The target is an alpha/beta hydrolase fold domain-containing protein from Hyphomicrobiales.

Target sequence: MPIYPLAPRATAGDVVPRTAELLRMLLEDAGTAKVTVVGNSAGAGLALAACQWLRDRGHRQPARLVLISPAADASVSRPEQMEIAKRDPIQDIPGIVEAGRLYAGELDVGHPFVSPLNGAFRFLAPMTIFSGTRDLLYPDSVDLAARARAVGVPVELHLLRDQPHNYALMPTPEGRQARALIMRAVA

Starting minibinder: MSVEVLEETDDMTVKRYRVGEGFDVNVIRFTLYDDDGELLEPEPRLVFIFNSAGSDDEIAERQAEAFREFLDELKDELREEYLEERRR

All structures here are models, and every effect on binding is a computed estimate that no experiment has tested.

The first variant, Y17W with E73D, is predicted to be neutral. The larger ring at binder position 17 still rests on target Leu22, and the shorter acid in the binder's helix still reaches target Met183. The starting sequence remains the working design.

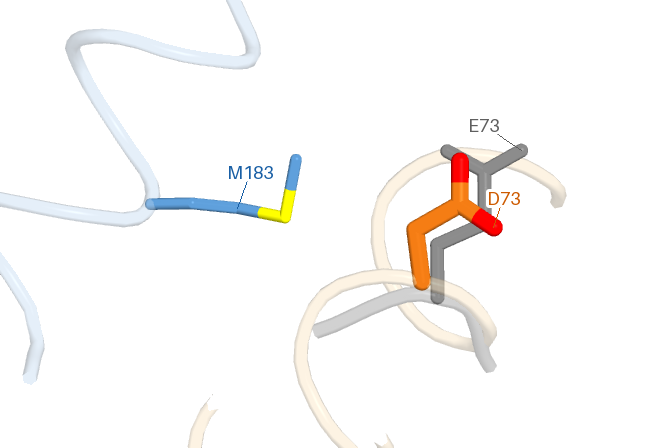
E73D beside target Met183, with the old side chain in gray, the new one in orange and the target in blue. Throughout, dashed lines are the polar contacts of just the one model drawn; some don't hold up in repeat predictions, and the text doesn't count them.

Combining R29K, I49K and E77M is predicted to be tolerated, and is not carried forward. Binder Lys49 loses isoleucine's contacts with target Val37 and Ala47 but keeps the backbone hydrogen bonds to target Val38 and Asn40. This strand pairing may be what cushions the change. Binder position 29 goes from grazing the target to making no lasting contact, while Met77 takes over glutamate's contact with target Met183.

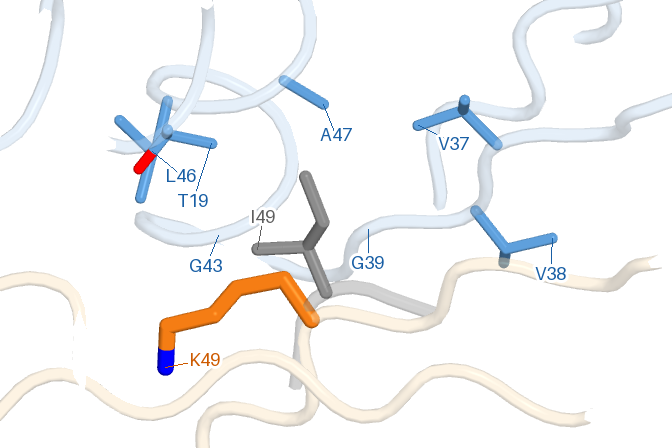
I49K among target Val37, Val38, Gly43, Leu46 and Ala47.

F70V with L74F performs much like the working design in silico, so nothing changes. Binder Val70 retains target Met183 but gives up Arg179 and Ile182, and binder Phe74 trades target Met183 and Val186 for Ala180. The added bulk at one site may offset the loss at the other.

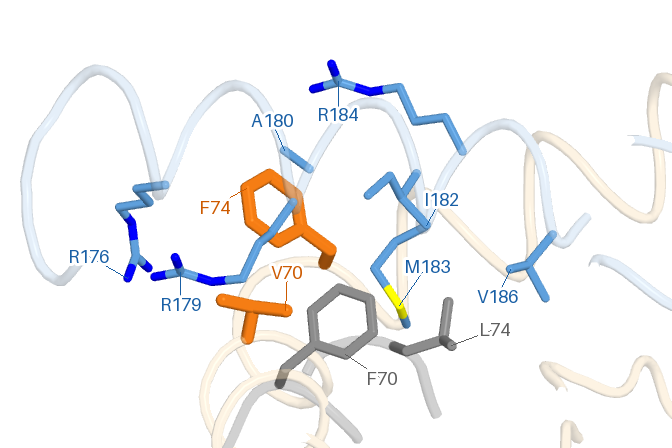
F70V and L74F near target Arg179, Ala180, Ile182, Met183 and Val186.

The pair P44G and R45Q is predicted to be deleterious and is dropped. Binder Gln45 preserves the backbone bonds to target Lys34 and Thr36 but loses arginine's contact with target Ala30. Position 44 only brushes the target either way, though replacing rigid proline with glycine could loosen the loop leading into the binder's fourth strand.

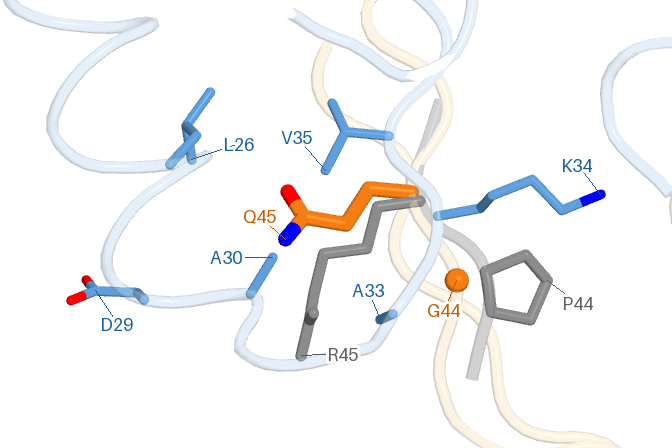
P44G and R45Q beside target Ala30, Lys34 and Val35.

A variant carrying E21V, L46T and E73Y is expected to be a weaker binder and is set aside. Binder Leu46 lay against target Thr36 and Val38, whereas the smaller, more polar threonine makes only a backbone bond to Thr36. Binder Val21 loses the backbone bond to target Pro8, and Tyr73 adds target Arg179. The whole binder also shifts, making the cause hard to assign.

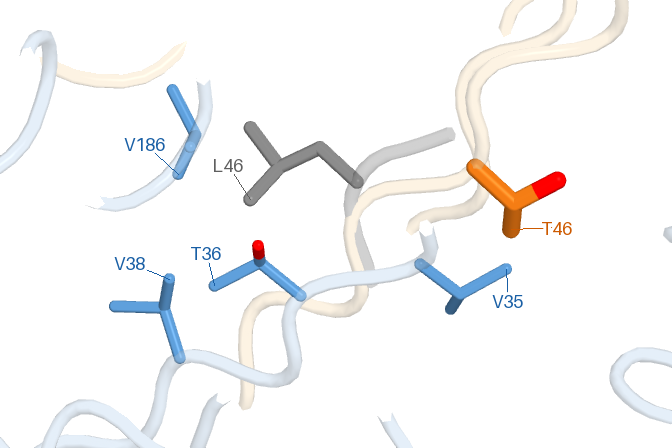
L46T next to target Thr36 and Val38.

G54F together with A66V is predicted to bind more tightly. Neither original residue held a lasting contact with the target. Now binder Phe54 reaches target Ala99, and Val66 settles against target Leu169, Pro171 and Arg179. Both plausibly help by covering unused nonpolar surface, though their shares cannot be separated. This becomes the working design.

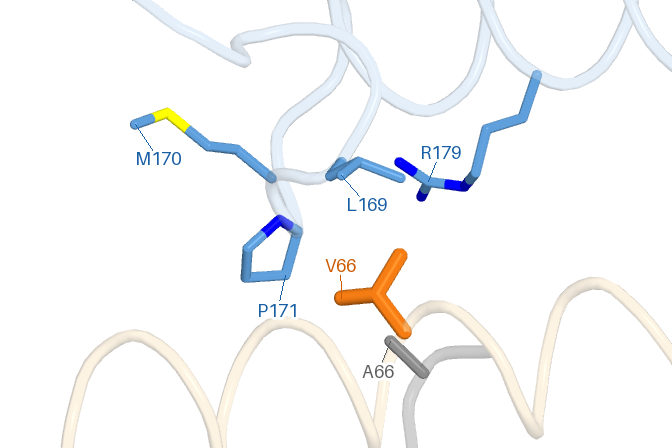
A66V against target Leu169, Pro171 and Arg179.

Adding P44L, N51S and Q63E is predicted to be neutral. Binder Leu44 gains contacts with target Lys34 and Val186, Ser51 keeps asparagine's contacts with target Asn40 and Ala42, and Glu63 hydrogen-bonds to target Asn166. These additions bring no net gain, and the edits are not kept.

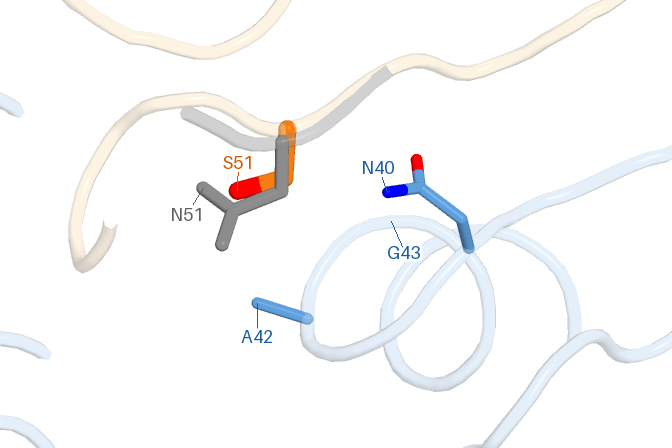
N51S near target Asn40, Ala42 and Gly43.

F50Q and L74V are predicted to be tolerated, leaving the working design as it is. Binder position 50 only skims target Asn40 with either side chain, so the ring may contribute little. Binder Val74 meets target Met183 and Val186 just as leucine did, suggesting that a smaller hydrophobic residue suffices.

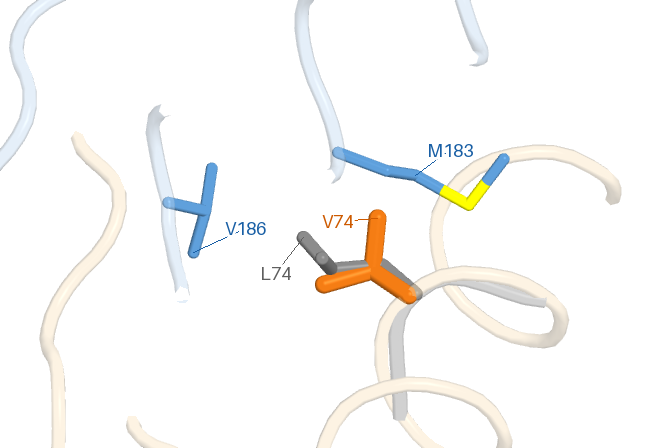
L74V facing target Met183 and Val186.

With N51F and L78M, the design underperforms in silico, and both edits are discarded. Binder Phe51 keeps the backbone bond to target Asn40 and the contact with Ala42, finding no new partner for its ring. Binder Met78 exchanges target Ala187 for Met183, which binder Glu73 stops touching. These modest changes do not clearly explain the decline.

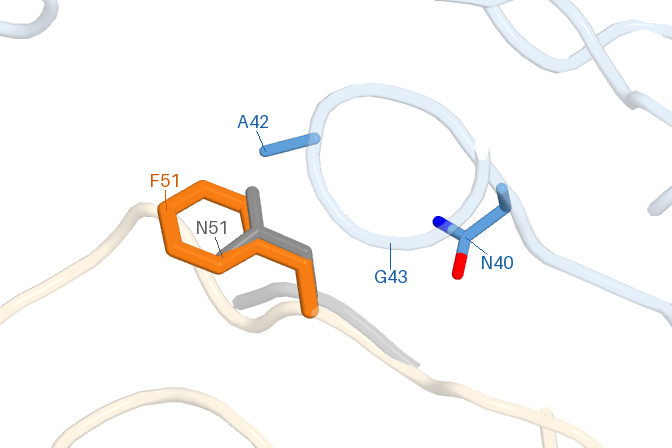
N51F beside target Asn40 and Ala42.

Pairing N51F with V47A is predicted to be neutral and is not adopted. Binder Ala47 no longer reaches target Leu23 and Val37, yet its backbone bonds to target Thr36 and Val38 survive, again suggesting that strand pairing carries much of the load. Phe51 behaves as before, so it is not damaging in every setting.

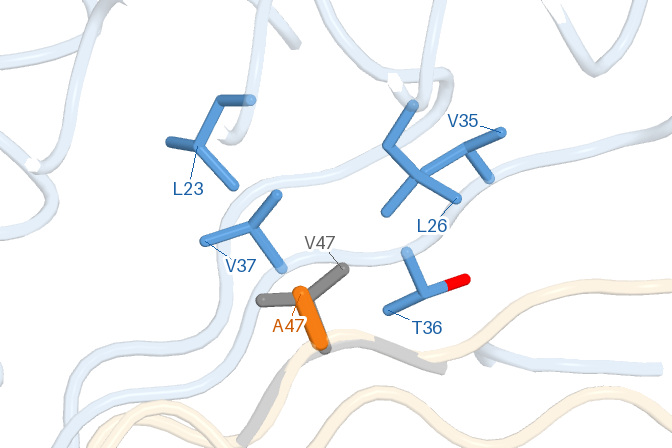
V47A near target Leu23, Thr36 and Val37.

The trio Y17V, E21L and L78F is expected to bind about as well as the working design, which stays in place. Binder Leu21 moves from target Ala7 and Pro8 to Ala10, Thr11, Val15 and Tyr103, while Val17 and Phe78 keep their predecessors' partners. Contacts lost at binder Val19 and Asn51 may cancel the gain.

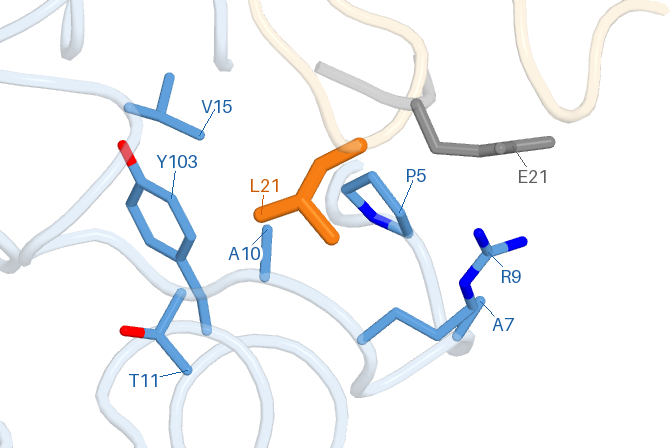
E21L among target Ala10, Thr11, Val15 and Tyr103.

Shortening two side chains with E21D and F50A is predicted to be tolerated, though neither edit is retained. Binder Asp21 only grazes the target loop from Ala7 to Ala10, and Ala50 stays at the fringe of target Asn40. Neither original side chain appears essential.

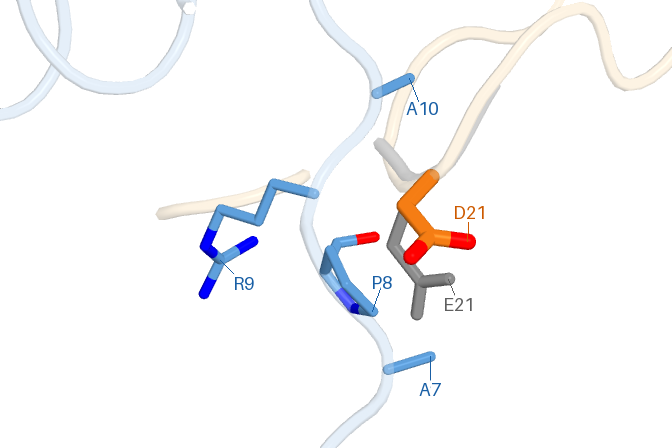
E21D alongside target Ala7, Pro8, Arg9 and Ala10.

E21Q, V47K and F50Y together are predicted to be damaging and are left behind. Binder Lys47 loses target Leu23 and Val37 and, unlike alanine, also the backbone bond to Val38. A long, charged side chain at this hydrophobic site may disturb the pairing. However, binder Gln21 also moves to target Arg9 and Ala10, and Tyr50 leans on target Asn40, so lysine's role is not isolated.

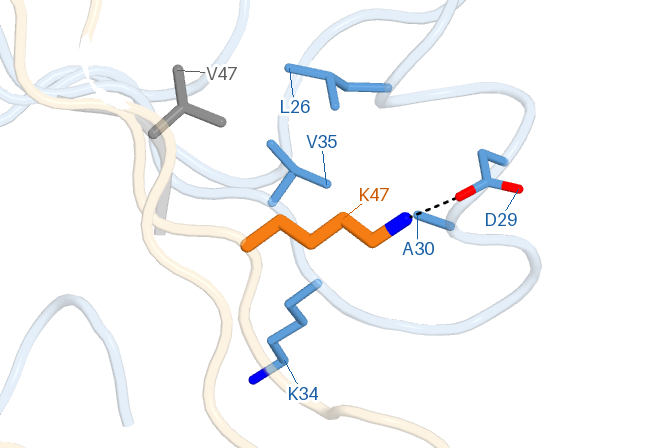
V47K near target Leu26, Lys34 and Val35, with the old binder laid onto the new pose.

The combination of R45H, N51S and L78I is predicted to be neutral, and the working design stands. Binder His45 swaps target Ala30 for Val35 while holding its backbone bonds, so arginine is not indispensable. Binder Ser51 preserves asparagine's contacts, and Ile78 keeps target Ala187 but releases Val186.

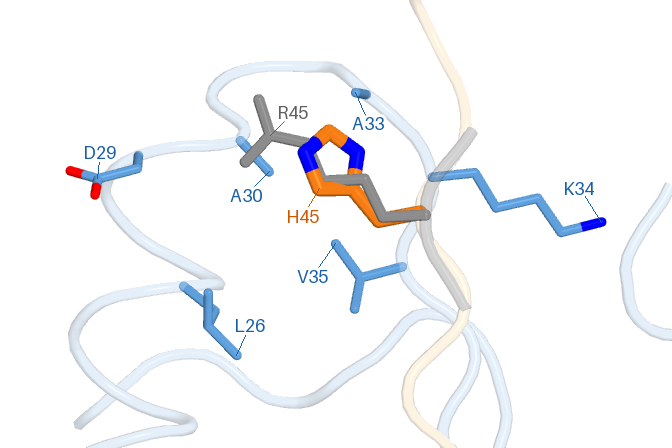
R45H beside target Ala30, Lys34 and Val35.

V47I with F70L is predicted to bind more weakly and is not taken up. Binder Ile47 adds target Leu26 and Val35 to valine's partners, while Leu70 loses target Ile182. Crowding at 47 or poorer coverage at 70 could be responsible. The earlier valine at 70 also lost Ile182 without a penalty, but it came with a larger residue at 74.

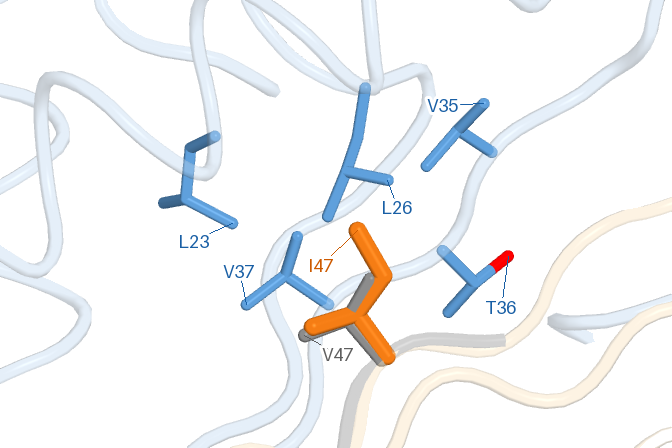
V47I among target Leu23, Leu26, Val35 and Val37.

A variant with F50S, N51S and Q63E outperforms the working design in silico and replaces it. Binder Glu63 keeps glutamine's contact with target Leu169 and adds a hydrogen bond to Asn166, whose amide is a natural donor for a carboxylate. Binder Ser50 hardly engages the target, Ser51 keeps target Ala42 but loses the Asn40 bond, and Phe54 now reaches target Tyr103. N51S and Q63E were neutral alongside P44L, so the benefit seems to depend on the combination, perhaps because the small serines let neighboring residues settle.

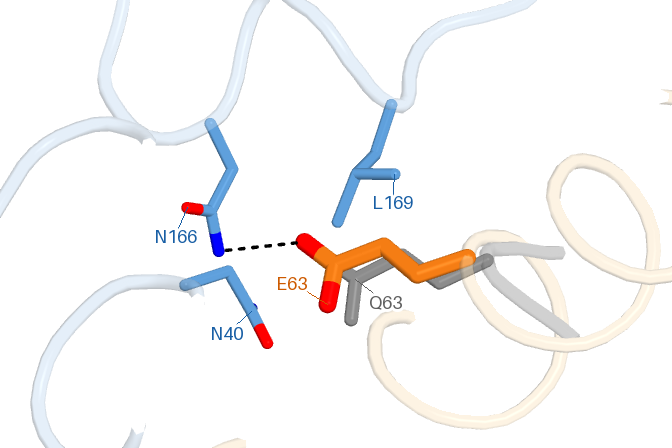
Q63E with target Asn40, Asn166 and Leu169.

Introducing F23Y, I49V and F54L is predicted to be neutral, so the new working design is unchanged. Binder Tyr23 adds target Val15 and Ala42, Val49 keeps all of isoleucine's partners, and Leu54 trades target Ala99 and Tyr103 for Ala42 and Ile96. These sites appear to accept similar, largely hydrophobic side chains.

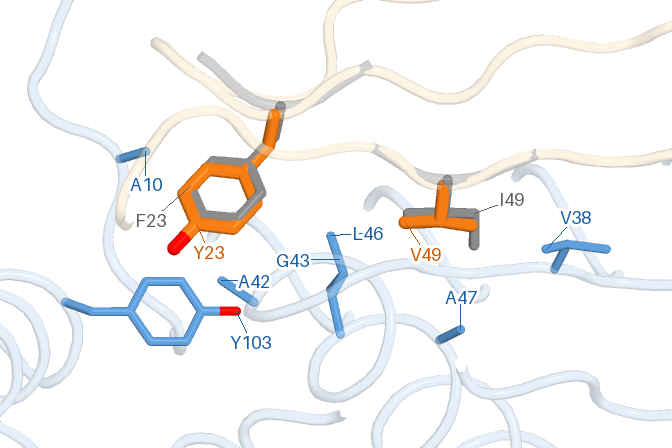
I49V and F23Y among target Ala10, Ala42, Gly43, Leu46, Ala47 and Tyr103.

F54Y, L74E and E77Y yield what is expected to be a weaker binder, and are not kept. Binder Tyr54 spreads across target Ala42, Ala71, Ile96, Ala99 and Gly100, and Tyr77 hydrogen-bonds to target Arg184. Binder Glu74, however, loses target Val186 and scarcely meets Met183. A charge on this nonpolar patch is a plausible cost, as is the loss of the backbone bond between binder Ile49 and target Asn40.

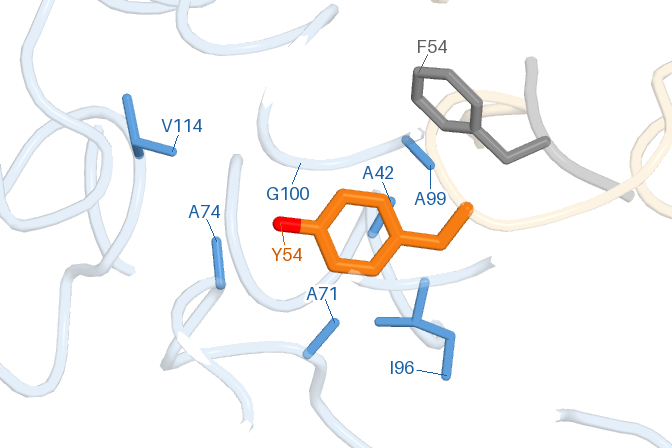
F54Y among target Ala42, Ala71, Ile96, Ala99 and Gly100.

The best design overall carries F50S, N51S, F54 in place of glycine, Q63E and A66V. It is predicted to bind more tightly than the start, and its interface is modeled with confidence.

Final sequence: MSVEVLEETDDMTVKRYRVGEGFDVNVIRFTLYDDDGELLEPEPRLVFISSSAFSDDEIAEREAEVFREFLDELKDELREEYLEERRR

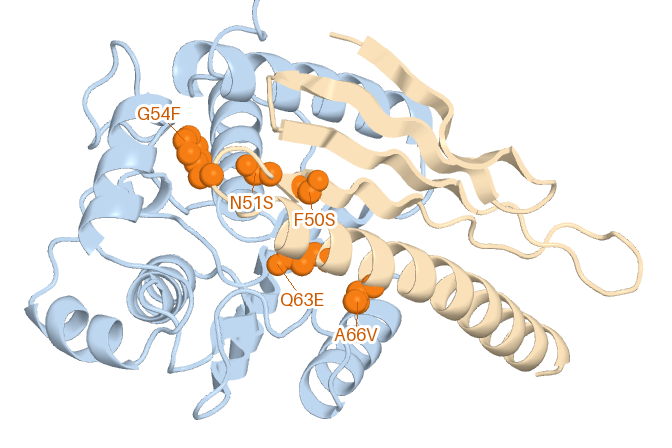
The final complex, with the target in pale blue, the binder in pale orange and side chains that differ from the start as orange spheres.

The predictions favor a binder whose strand at positions 45 to 49 pairs with the target's backbone from Lys34 to Asn40. Leucine suits binder position 46, valine or alanine 47, and isoleucine or valine 49. Beside that strand, an aromatic residue at binder position 23 covers target Leu46 and Tyr103, while nonpolar side chains at 17, 25 and 27 cover target Leu22 and Leu26.

On the binder's helix, the models favor valine at 66 against target Leu169 and Pro171, and hydrophobic residues at 70, 74 and 78 along the target surface from Arg179 to Ala187. They also favor phenylalanine or leucine at binder position 54, and glutamate at 63 facing target Asn166, together with serines at 50 and 51.

The changes to avoid, with the caveat that each came with other edits, are charge at binder position 47 or 74, threonine at 46, glycine at 44 paired with glutamine at 45, and isoleucine at 47 paired with leucine at 70. Extra contacts alone do not reliably improve predicted binding, and every variant that gives up part of the central strand pairing is predicted to bind more weakly.